# Changing a nanobody against a Paenibacillus thioredoxin family protein

The target is a thioredoxin family protein from Paenibacillus.

Target sequence: MSGPMTDVAEQELIRRRWSGEAPFAVYFYTPWCGTCRYGEKMLTVVRAMAPDAAMFKANVNFMPAVVQDWKIESVPCLAFVEEKRVTEKVYTMRSVEFLLERVRARLGM

Starting nanobody, numbered sequentially along the chain: QVQLVESGGGLVQAGGSLRLSCAASGFTGPIIEMAWYRQAPGKQRELVAAIRDPDYTMYADFVKGRFTISRGNAKNTVYLQMNSLSVEDTAVYYCATLGERPDGSFYIYWGQGTQVTVSS

Computed backbone of the complex, before any changes:
């Protein structure tokens, strides 16, 4: 999983959550948020260190139903989905080390 | 206490125009982004347009060319000029903002909505 994080549409997130497939993470952002851009750079490093982790990004401007249903209160937000449930939401990115630890813990890496 | 109040909705014939307004109050920090969403009966809410400032706007594909988003001089008001309306534009239109709090987080706030009905 090298290269830019995949930007996914709202319907794809809804489908993935309710399919009950393997655990995944979604980075919620808006293009005009500076802290969101910084967090995405940190996650690029995390993805290089955990290349098998399923991680996507989602522009909240295009996801009003998911934002409401998953209770996304602010951006940036790294949300984890396991067994059809939103199990954790991280609003403070802290560090690459912190994010890597959360990704490994939640996505089984 | 944050409040978003929409106005300007109503009944209009197909091909007509409406201008929606939204006034935001109660923010302690800058409003980074303001947006319009809509929700037709039985459908999911969807983005119509978003704006940071006049140089940075975003429109849904279905809107291109017909609607124009703008912000008022005070930056706490957003407008949606809707031209060439069709029956498919019938929906409740919601104002939304992305505001920065003192802790640096960016919270999403919603208005109560204003009904737009386009008759054939």
């Amino acid at each position: 999983m090298s290269g830019p994080m995949t930007d996914v549409a709202e319907q794809e997130l809804i489908r993935r959550r309710w399919s009950g497939e393997a655990p995944f993470a979604v980075y919620f952002y808006t293009p005009w948020c500076g802290t969101c851009r910084y967090g995405e750079k940190m996650l690029t490093v995390v993805r290089a260190m955990a290349p098998d982790a399923a991680m996507f990004k989602a522009n909240v401007n295009f996801m009003p139903a998911v934002v409401q249903d998953w209770k996304i209160e602010s951006v940036p937000c790294l949300a984890f989905v396991e067994e059809k449930r939103v199990t954790e939401k991280v609003y403070t990115m802290r560090s690459v080390e912190f994010l890597l630890e959360r990704v490994r813990a939640r996505l089984g890496m | 206490q944050v409040q978003l109040v929409e106005s300007g909705g109503g009944l209009v014939q197909a091909g007509g125009s409406l201008r929606l307004s939204c006034a935001a109050s109660g923010f302690t920090g800058p409003i980074i982004e303001m947006a319009w969403y809509r929700q037709a009966p039985g459908k999911q809410r969807e983005l119509v347009a978003a704006i940071r400032d006049p140089d940075y706007t975003m429109y849904a594909d279905f809107v291109k060319g017909r609607f124009t988003i703008s912000r008022g001089n005070a930056k706490n008001t957003v407008y949606l000029q809707m031209n060439s309306l069709s029956v498919e534009d019938t929906a409740v239109y919601y104002c939304a903002t992305l505001g920065e709090r003192p802790d640096g987080s960016f919270y999403i706030y919603w208005g109560q909505g204003t009904q737009v009905t386009v008759s054939s």

All structures and binding effects here are predicted by computation, not measured in a laboratory.

## Tyr107 to Lys

Tyr107, in the binder's CDR3 loop, rests against the target's Glu73 and Ser74. For the Lys variant, we'd expect binding to be far stronger than the starting design's. Lys107 only grazes those residues, so the gain may come from its positive charge near the acidic Glu73, an attraction that needs no tight packing. This design becomes the baseline.

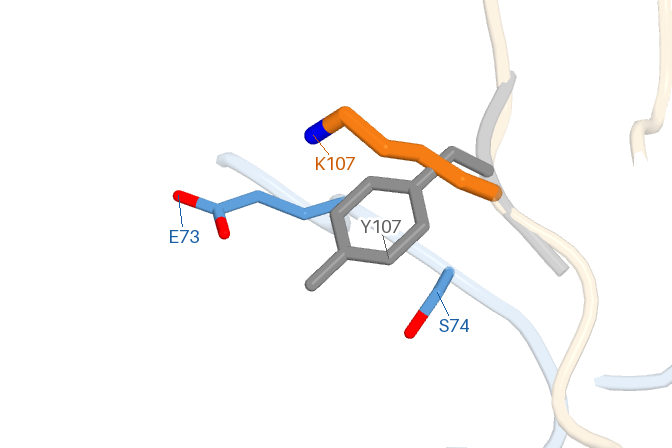
Tyr107 to Lys, with the old side chain gray, the new one orange, and the target's Glu73 and Ser74 blue. These views use one predicted model apiece and draw its polar contacts as dashes; a bond that most other predictions lack is treated as absent in the text.

## Ile108 to Leu

The binder's Ile108 forms a backbone-to-backbone hydrogen bond with the target's Glu73 and leans on Glu73 and Ser74. In simulations of the complex, the Leu variant is predicted to bind less favorably than the baseline. The hydrogen bond survives but the packing goes, suggesting that the position of the side chain's branch matters. Ile108 stays.

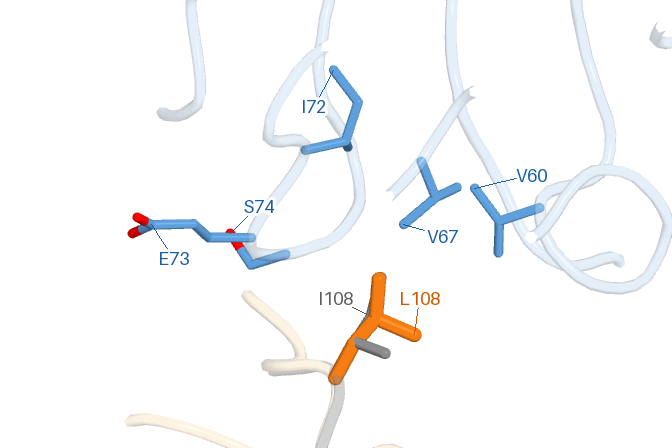
Ile108 to Leu among the target's Val60, Val67, Ile72, Glu73 and Ser74.

## Tyr56 to Leu and Ser105 to Arg

Tyr56 in CDR2 lies against the target's Trp32, while Ser105 in CDR3 brushes the target's Thr35, Ser74, Val75 and Pro76. The binder bearing Leu56 and Arg105 is predicted to engage less tightly than the baseline. Leu56 still meets Trp32, and Arg105 reaches the target's Tyr91. These contacts do not show which change is responsible, and neither is kept.

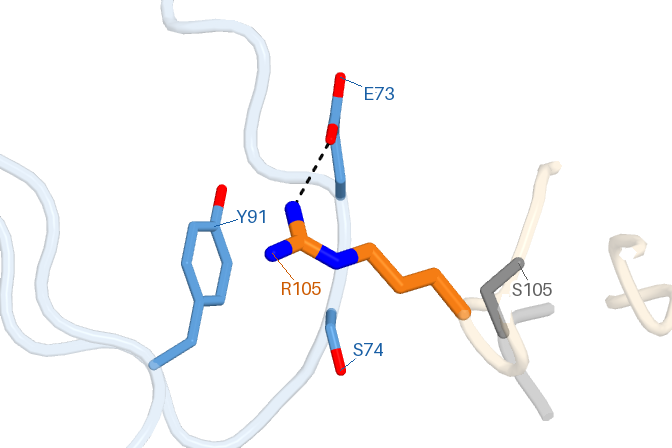
Ser105 to Arg near the target's Glu73, Ser74 and Tyr91, with the old binder laid onto the new pose.

## Ile108 to Ser

Ile108 gives CDR3 both a backbone bond to the target's Glu73 and packing against Glu73 and Ser74. Changing it to Ser likely disfavors complex formation by a wide margin. No reliable bound arrangement emerges, so the new contacts are unknown. Together with the Leu result, this suggests that Ile108 supplies both the bulk and the shape that suit this spot.

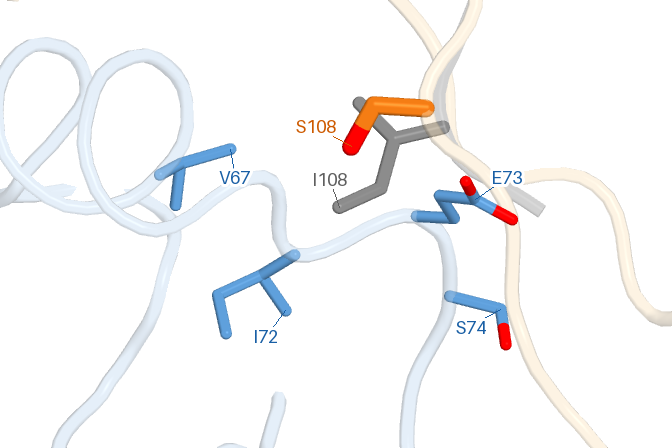
Ile108 to Ser, laid onto the earlier design's pose, with the target's Val67, Ile72, Glu73 and Ser74.

## Glu33 to Ile and Ser105 to Tyr

Glu33 in CDR1 hydrogen-bonds to the target's Thr30 and touches its Trp32, while the binder's Ser105 sits lightly by the target's Thr35 and Ser74 through Pro76. If the binder takes on both changes, its engagement will likely be severely impaired. The variant cannot be placed on the target with confidence and is dropped. Ile33 has no side-chain group for hydrogen bonding and Tyr105 may crowd its neighbors, but the two effects cannot be separated.

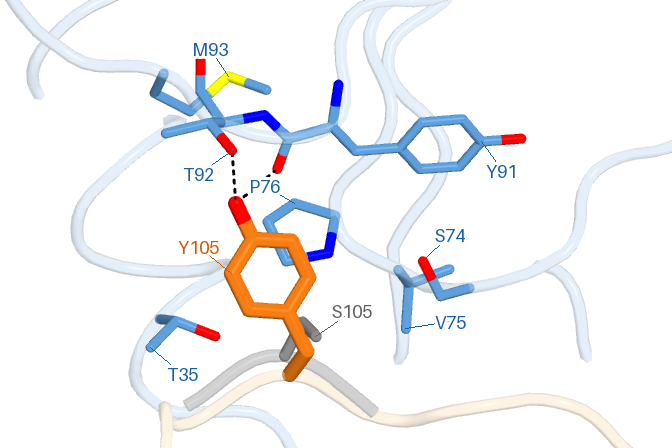
Ser105 to Tyr amid the target's Thr35, Ser74, Val75, Pro76 and Tyr91.

## Phe106 to Trp

Phe106 in CDR3 presses against the target's Cys33 and Val75, and its backbone hydrogen-bonds to that of Val75. For the Trp variant, we'd expect weaker binding than the baseline's. Trp106 keeps those contacts and also reaches the target's Thr30 and Trp32. The larger ring may simply be too bulky, since touching more residues need not mean fitting better. The baseline stands.

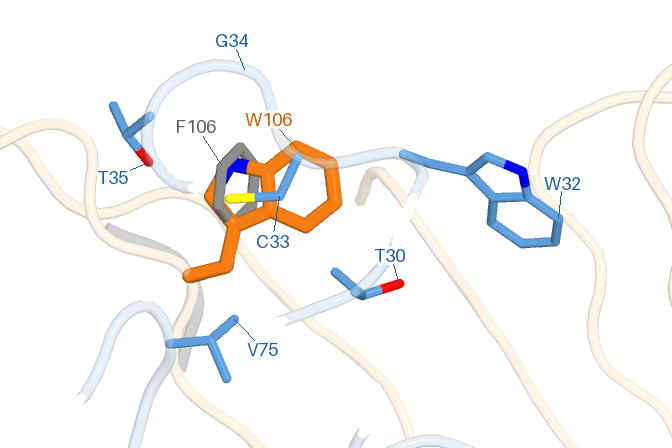
Phe106 to Trp beside the target's Thr30, Trp32, Cys33 and Val75.

## Ser105 to Ala

The binder's Ser105 makes only glancing contact with the target's Thr35, Ser74, Val75 and Pro76. In simulations, the Ala variant is predicted to bind less favorably than the baseline. Ala105 skims just Ser74 and Val75. The small hydroxyl may help the loop settle here, although no specific hydrogen bond accounts for the difference. Ser105 stays.

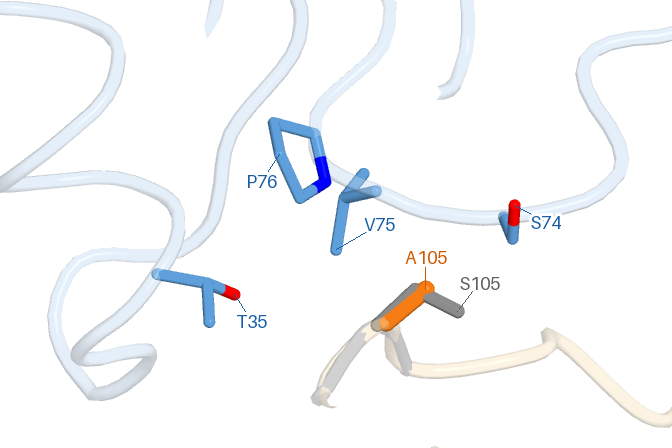
Ser105 to Ala with the target's Thr35, Ser74, Val75 and Pro76.

## Tyr56 to Met

The aromatic Tyr56 of CDR2 sits against the target's Trp32. The binder bearing Met here is predicted to engage about as tightly as the baseline. Met56 maintains the contact, which suggests that it does not require an aromatic ring. The change is not carried forward.

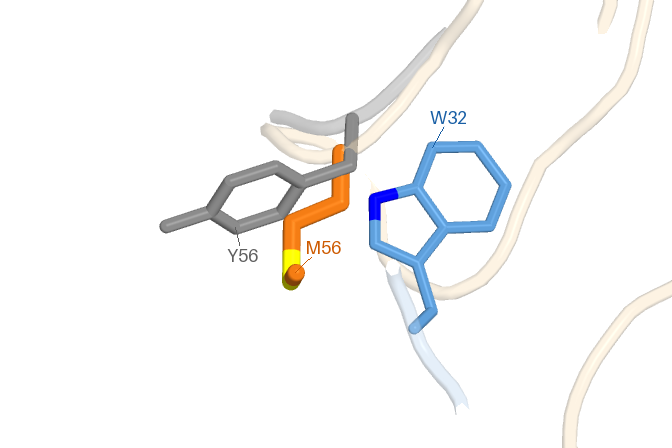
Tyr56 to Met next to the target's Trp32.

## Tyr56 to Leu and Lys107 to Tyr

In the baseline, Tyr56 contacts the target's Trp32, and Lys107 lies just within reach of the target's Glu73 and Ser74. Together, Leu56 and Tyr107 likely disfavor complex formation. Leu56 holds on to Trp32, and Tyr107 regains its closer fit against Glu73 and Ser74. Given the first design, losing the positive charge is a plausible cause, though Leu56 may contribute. Neither change is kept.

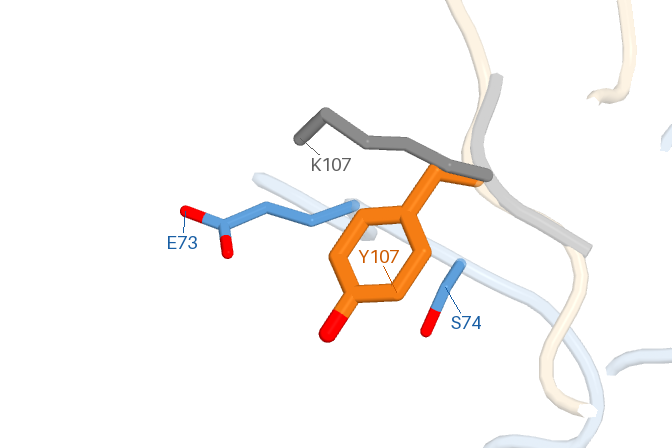
Lys107 to Tyr beside the target's Glu73 and Ser74.

## Ile32 to Gln and Tyr56 to Asn

The binder's Ile32, in CDR1, touches the target's Cys33, and Tyr56 in CDR2 touches the target's Trp32. If the binder takes on both changes, its engagement will likely be enhanced. Gln32 hydrogen-bonds to the backbone of Trp32, Asn56 stays against Trp32, and the binder's Glu33 gains packing with the target's Thr30. A polar amide may suit the exposed target backbone, but neither change is tested alone. Both enter the baseline.

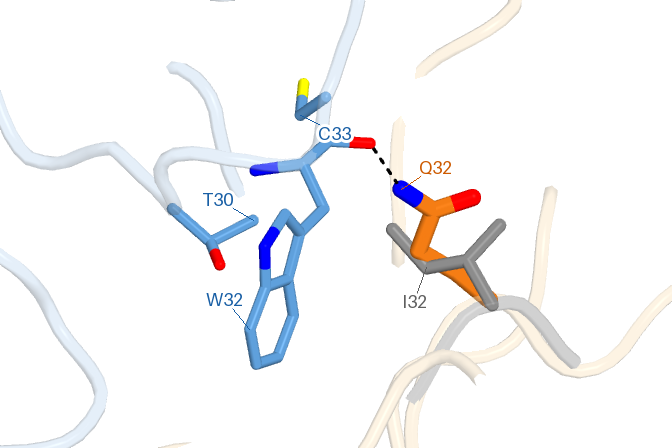
Ile32 to Gln near the target's Thr30, Trp32 and Cys33.

## Leu98 to Ile

Leu98, early in CDR3, rests on the target's Thr30. For the Ile variant, we'd expect binding to be weaker than the new baseline's. Ile98 still meets Thr30, but packing is lost between the binder's Glu33 and Thr30, and between the binder's Ile108 and the target's Glu73. Branching closer to the backbone may nudge neighboring residues out of place. Leu98 stays.

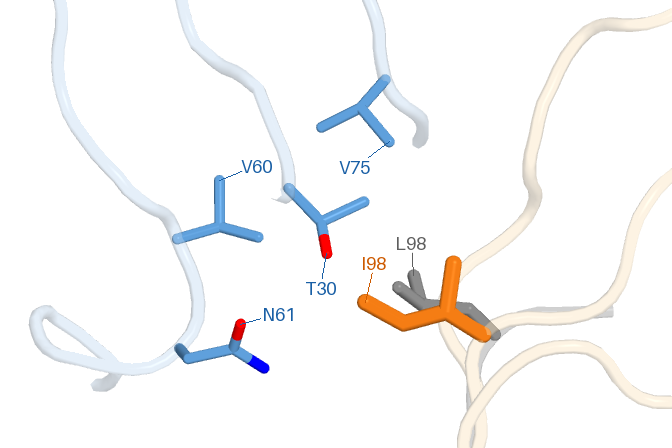
Leu98 to Ile among the target's Thr30, Val60, Asn61 and Val75.

## Phe106 to Leu

In this baseline, Phe106 lies against the target's Cys33 and shares a backbone hydrogen bond with its Val75. In the modelled complex, the Leu variant is expected to bind far more favorably. Leu106 keeps both interactions and also nestles against Val75, although the binder's Gln32 loses its hydrogen bond and Glu33 its packing with the target's Thr30. With Trp doing worse than Phe and Leu better, this nonpolar patch seems to prefer a smaller hydrophobic side chain. Leu106 joins the baseline.

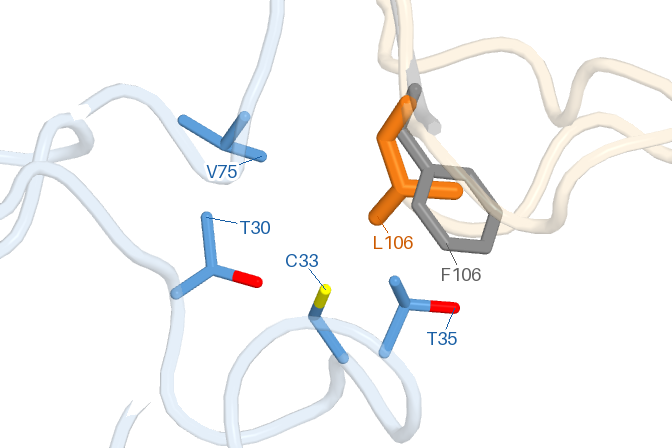
Phe106 to Leu with the target's Thr30, Cys33, Thr35 and Val75.

## Arg52 to Lys

Arg52 in CDR2 lies alongside the target's Trp32. The binder bearing Lys here is predicted to engage about as tightly as the baseline. Lys52 retains the contact, and the binder's Gln32 recovers its bond to the Trp32 backbone without a clear benefit. Either long, positive side chain appears to serve, and Arg52 remains.

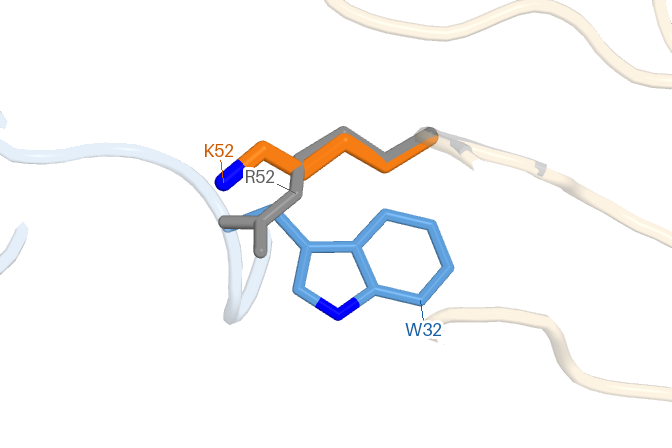
Arg52 to Lys alongside the target's Trp32.

## Arg101 to Gln

Arg101 in CDR3 only just reaches the target's Ser74. Changing it to Gln likely leaves complex formation essentially unaffected. Gln101 has no lasting contact with the target, so neither the charge nor the faint contact of Arg101 seems important. The baseline is unchanged.

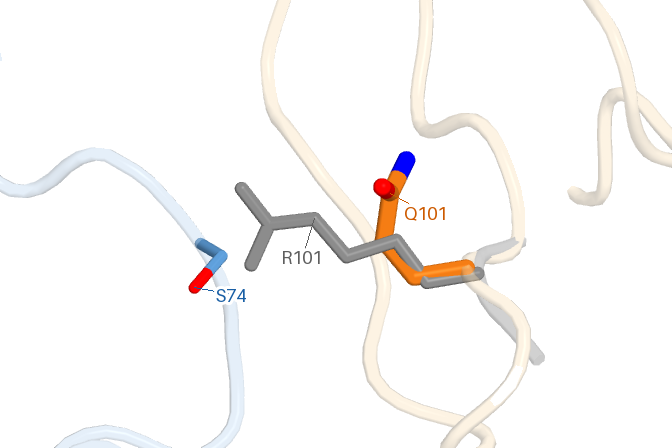
Arg101 to Gln, shown with the target's Ser74.

## Ile51 to Leu and Arg101 to Phe

Ile51 in CDR2 grazes the target's Trp32, much as Arg101 in CDR3 grazes the target's Ser74. If the binder takes on Leu51 and Phe101, its engagement will likely be greatly impaired. Leu51 remains at the fringe of Trp32, and Phe101 makes no persistent contact. The contacts do not explain so large a loss, though either change might disturb loop shape. Both are discarded.

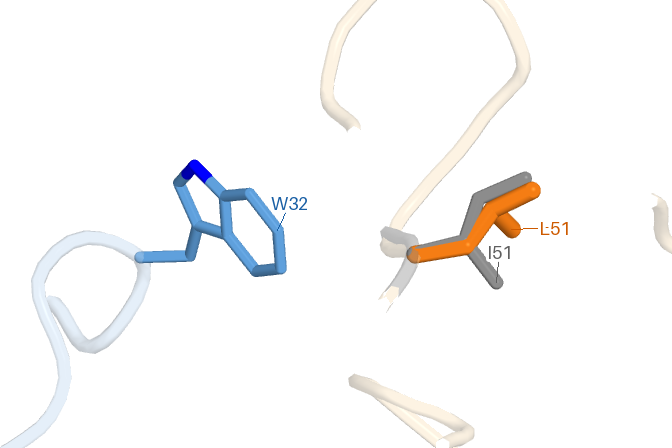
Ile51 to Leu, shown with the target's Trp32.

## Thr57 to Ile

Thr57 in CDR2 has only marginal contact with the target's Trp32. For the Ile variant, we'd expect binding on par with the baseline's. Ile57 is just as peripheral, so its added hydrophobic surface probably finds little to cover. Thr57 stays.

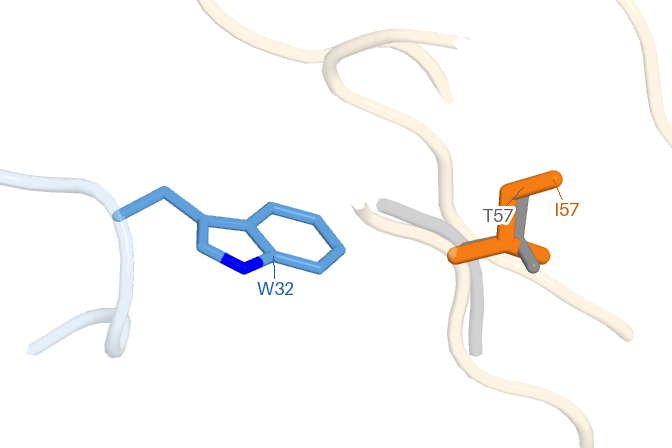
Thr57 to Ile near the target's Trp32.

## Arg101 to Leu and Leu106 to Ile

In CDR3, Arg101 brushes the target's Ser74, while Leu106 fits against the target's Cys33 and Val75 and bonds to the Val75 backbone. In simulations, the variant with Leu101 and Ile106 is predicted to bind far less favorably than the baseline. Ile106 keeps these interactions, Leu101 finds no stable partner, and the binder's Ile108 loses its packing with Ser74. Altered branching at 106 or a hydrophobic residue at 101 could shift the loop, but neither is isolated. Both are dropped.

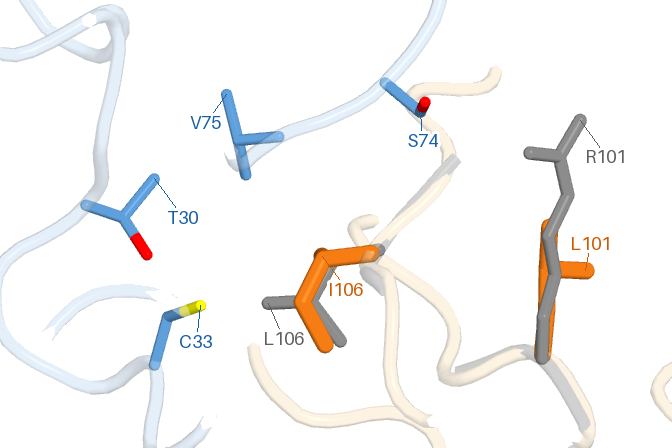
Leu106 to Ile and Arg101 to Leu with the target's Thr30, Cys33, Ser74 and Val75.

## The final design

The best design carries Ile32 to Gln, Tyr56 to Asn, Phe106 to Leu and Tyr107 to Lys. It is predicted to bind far more strongly than the starting nanobody, and its interface is modelled with confidence.

Final sequence: QVQLVESGGGLVQAGGSLRLSCAASGFTGPIQEMAWYRQAPGKQRELVAAIRDPDNTMYADFVKGRFTISRGNAKNTVYLQMNSLSVEDTAVYYCATLGERPDGSLKIYWGQGTQVTVSS

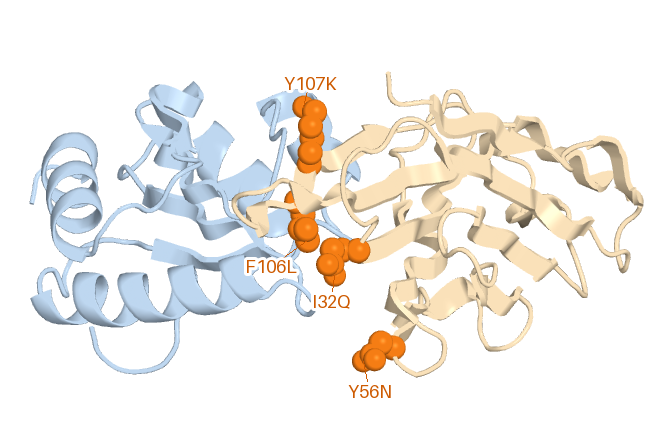
The whole final complex, with the target pale blue, the binder pale orange, and side chains that differ from the start as orange spheres.

## What this target wants from a binder

The predictions favor a CDR3 whose backbone pairs with the target's Val75 and Glu73 through positions 106 and 108. Hydrophobic shape matters in this loop, with Leu preferred at 98 and 106 and Ile at 108. Position 105 does best with a small polar Ser, and 107 with a positive Lys near the target's Glu73.

The target's Trp32 is the other focus, surrounded by the binder's Glu33, Ala50, Arg52, Asn56 and Met58. There is more latitude here: Lys serves at 52 and Met at 56, while Asn56 is favored together with Gln32. The binder's Glu33 also hydrogen-bonds to the target's Asn61. Framework residues Tyr37, Arg45, Leu47 and Trp110, none of them varied, cover the target's Asn61, Phe62 and Pro64.

The predictions argue against aromatic rings at 106, Ala at 105, Ser at 108, and treating Leu and Ile as interchangeable. Bulky residues at 105, hydrophobic residues at 33 or 101, and Leu at 51 or 56 also deserve caution, though that evidence comes only from paired changes.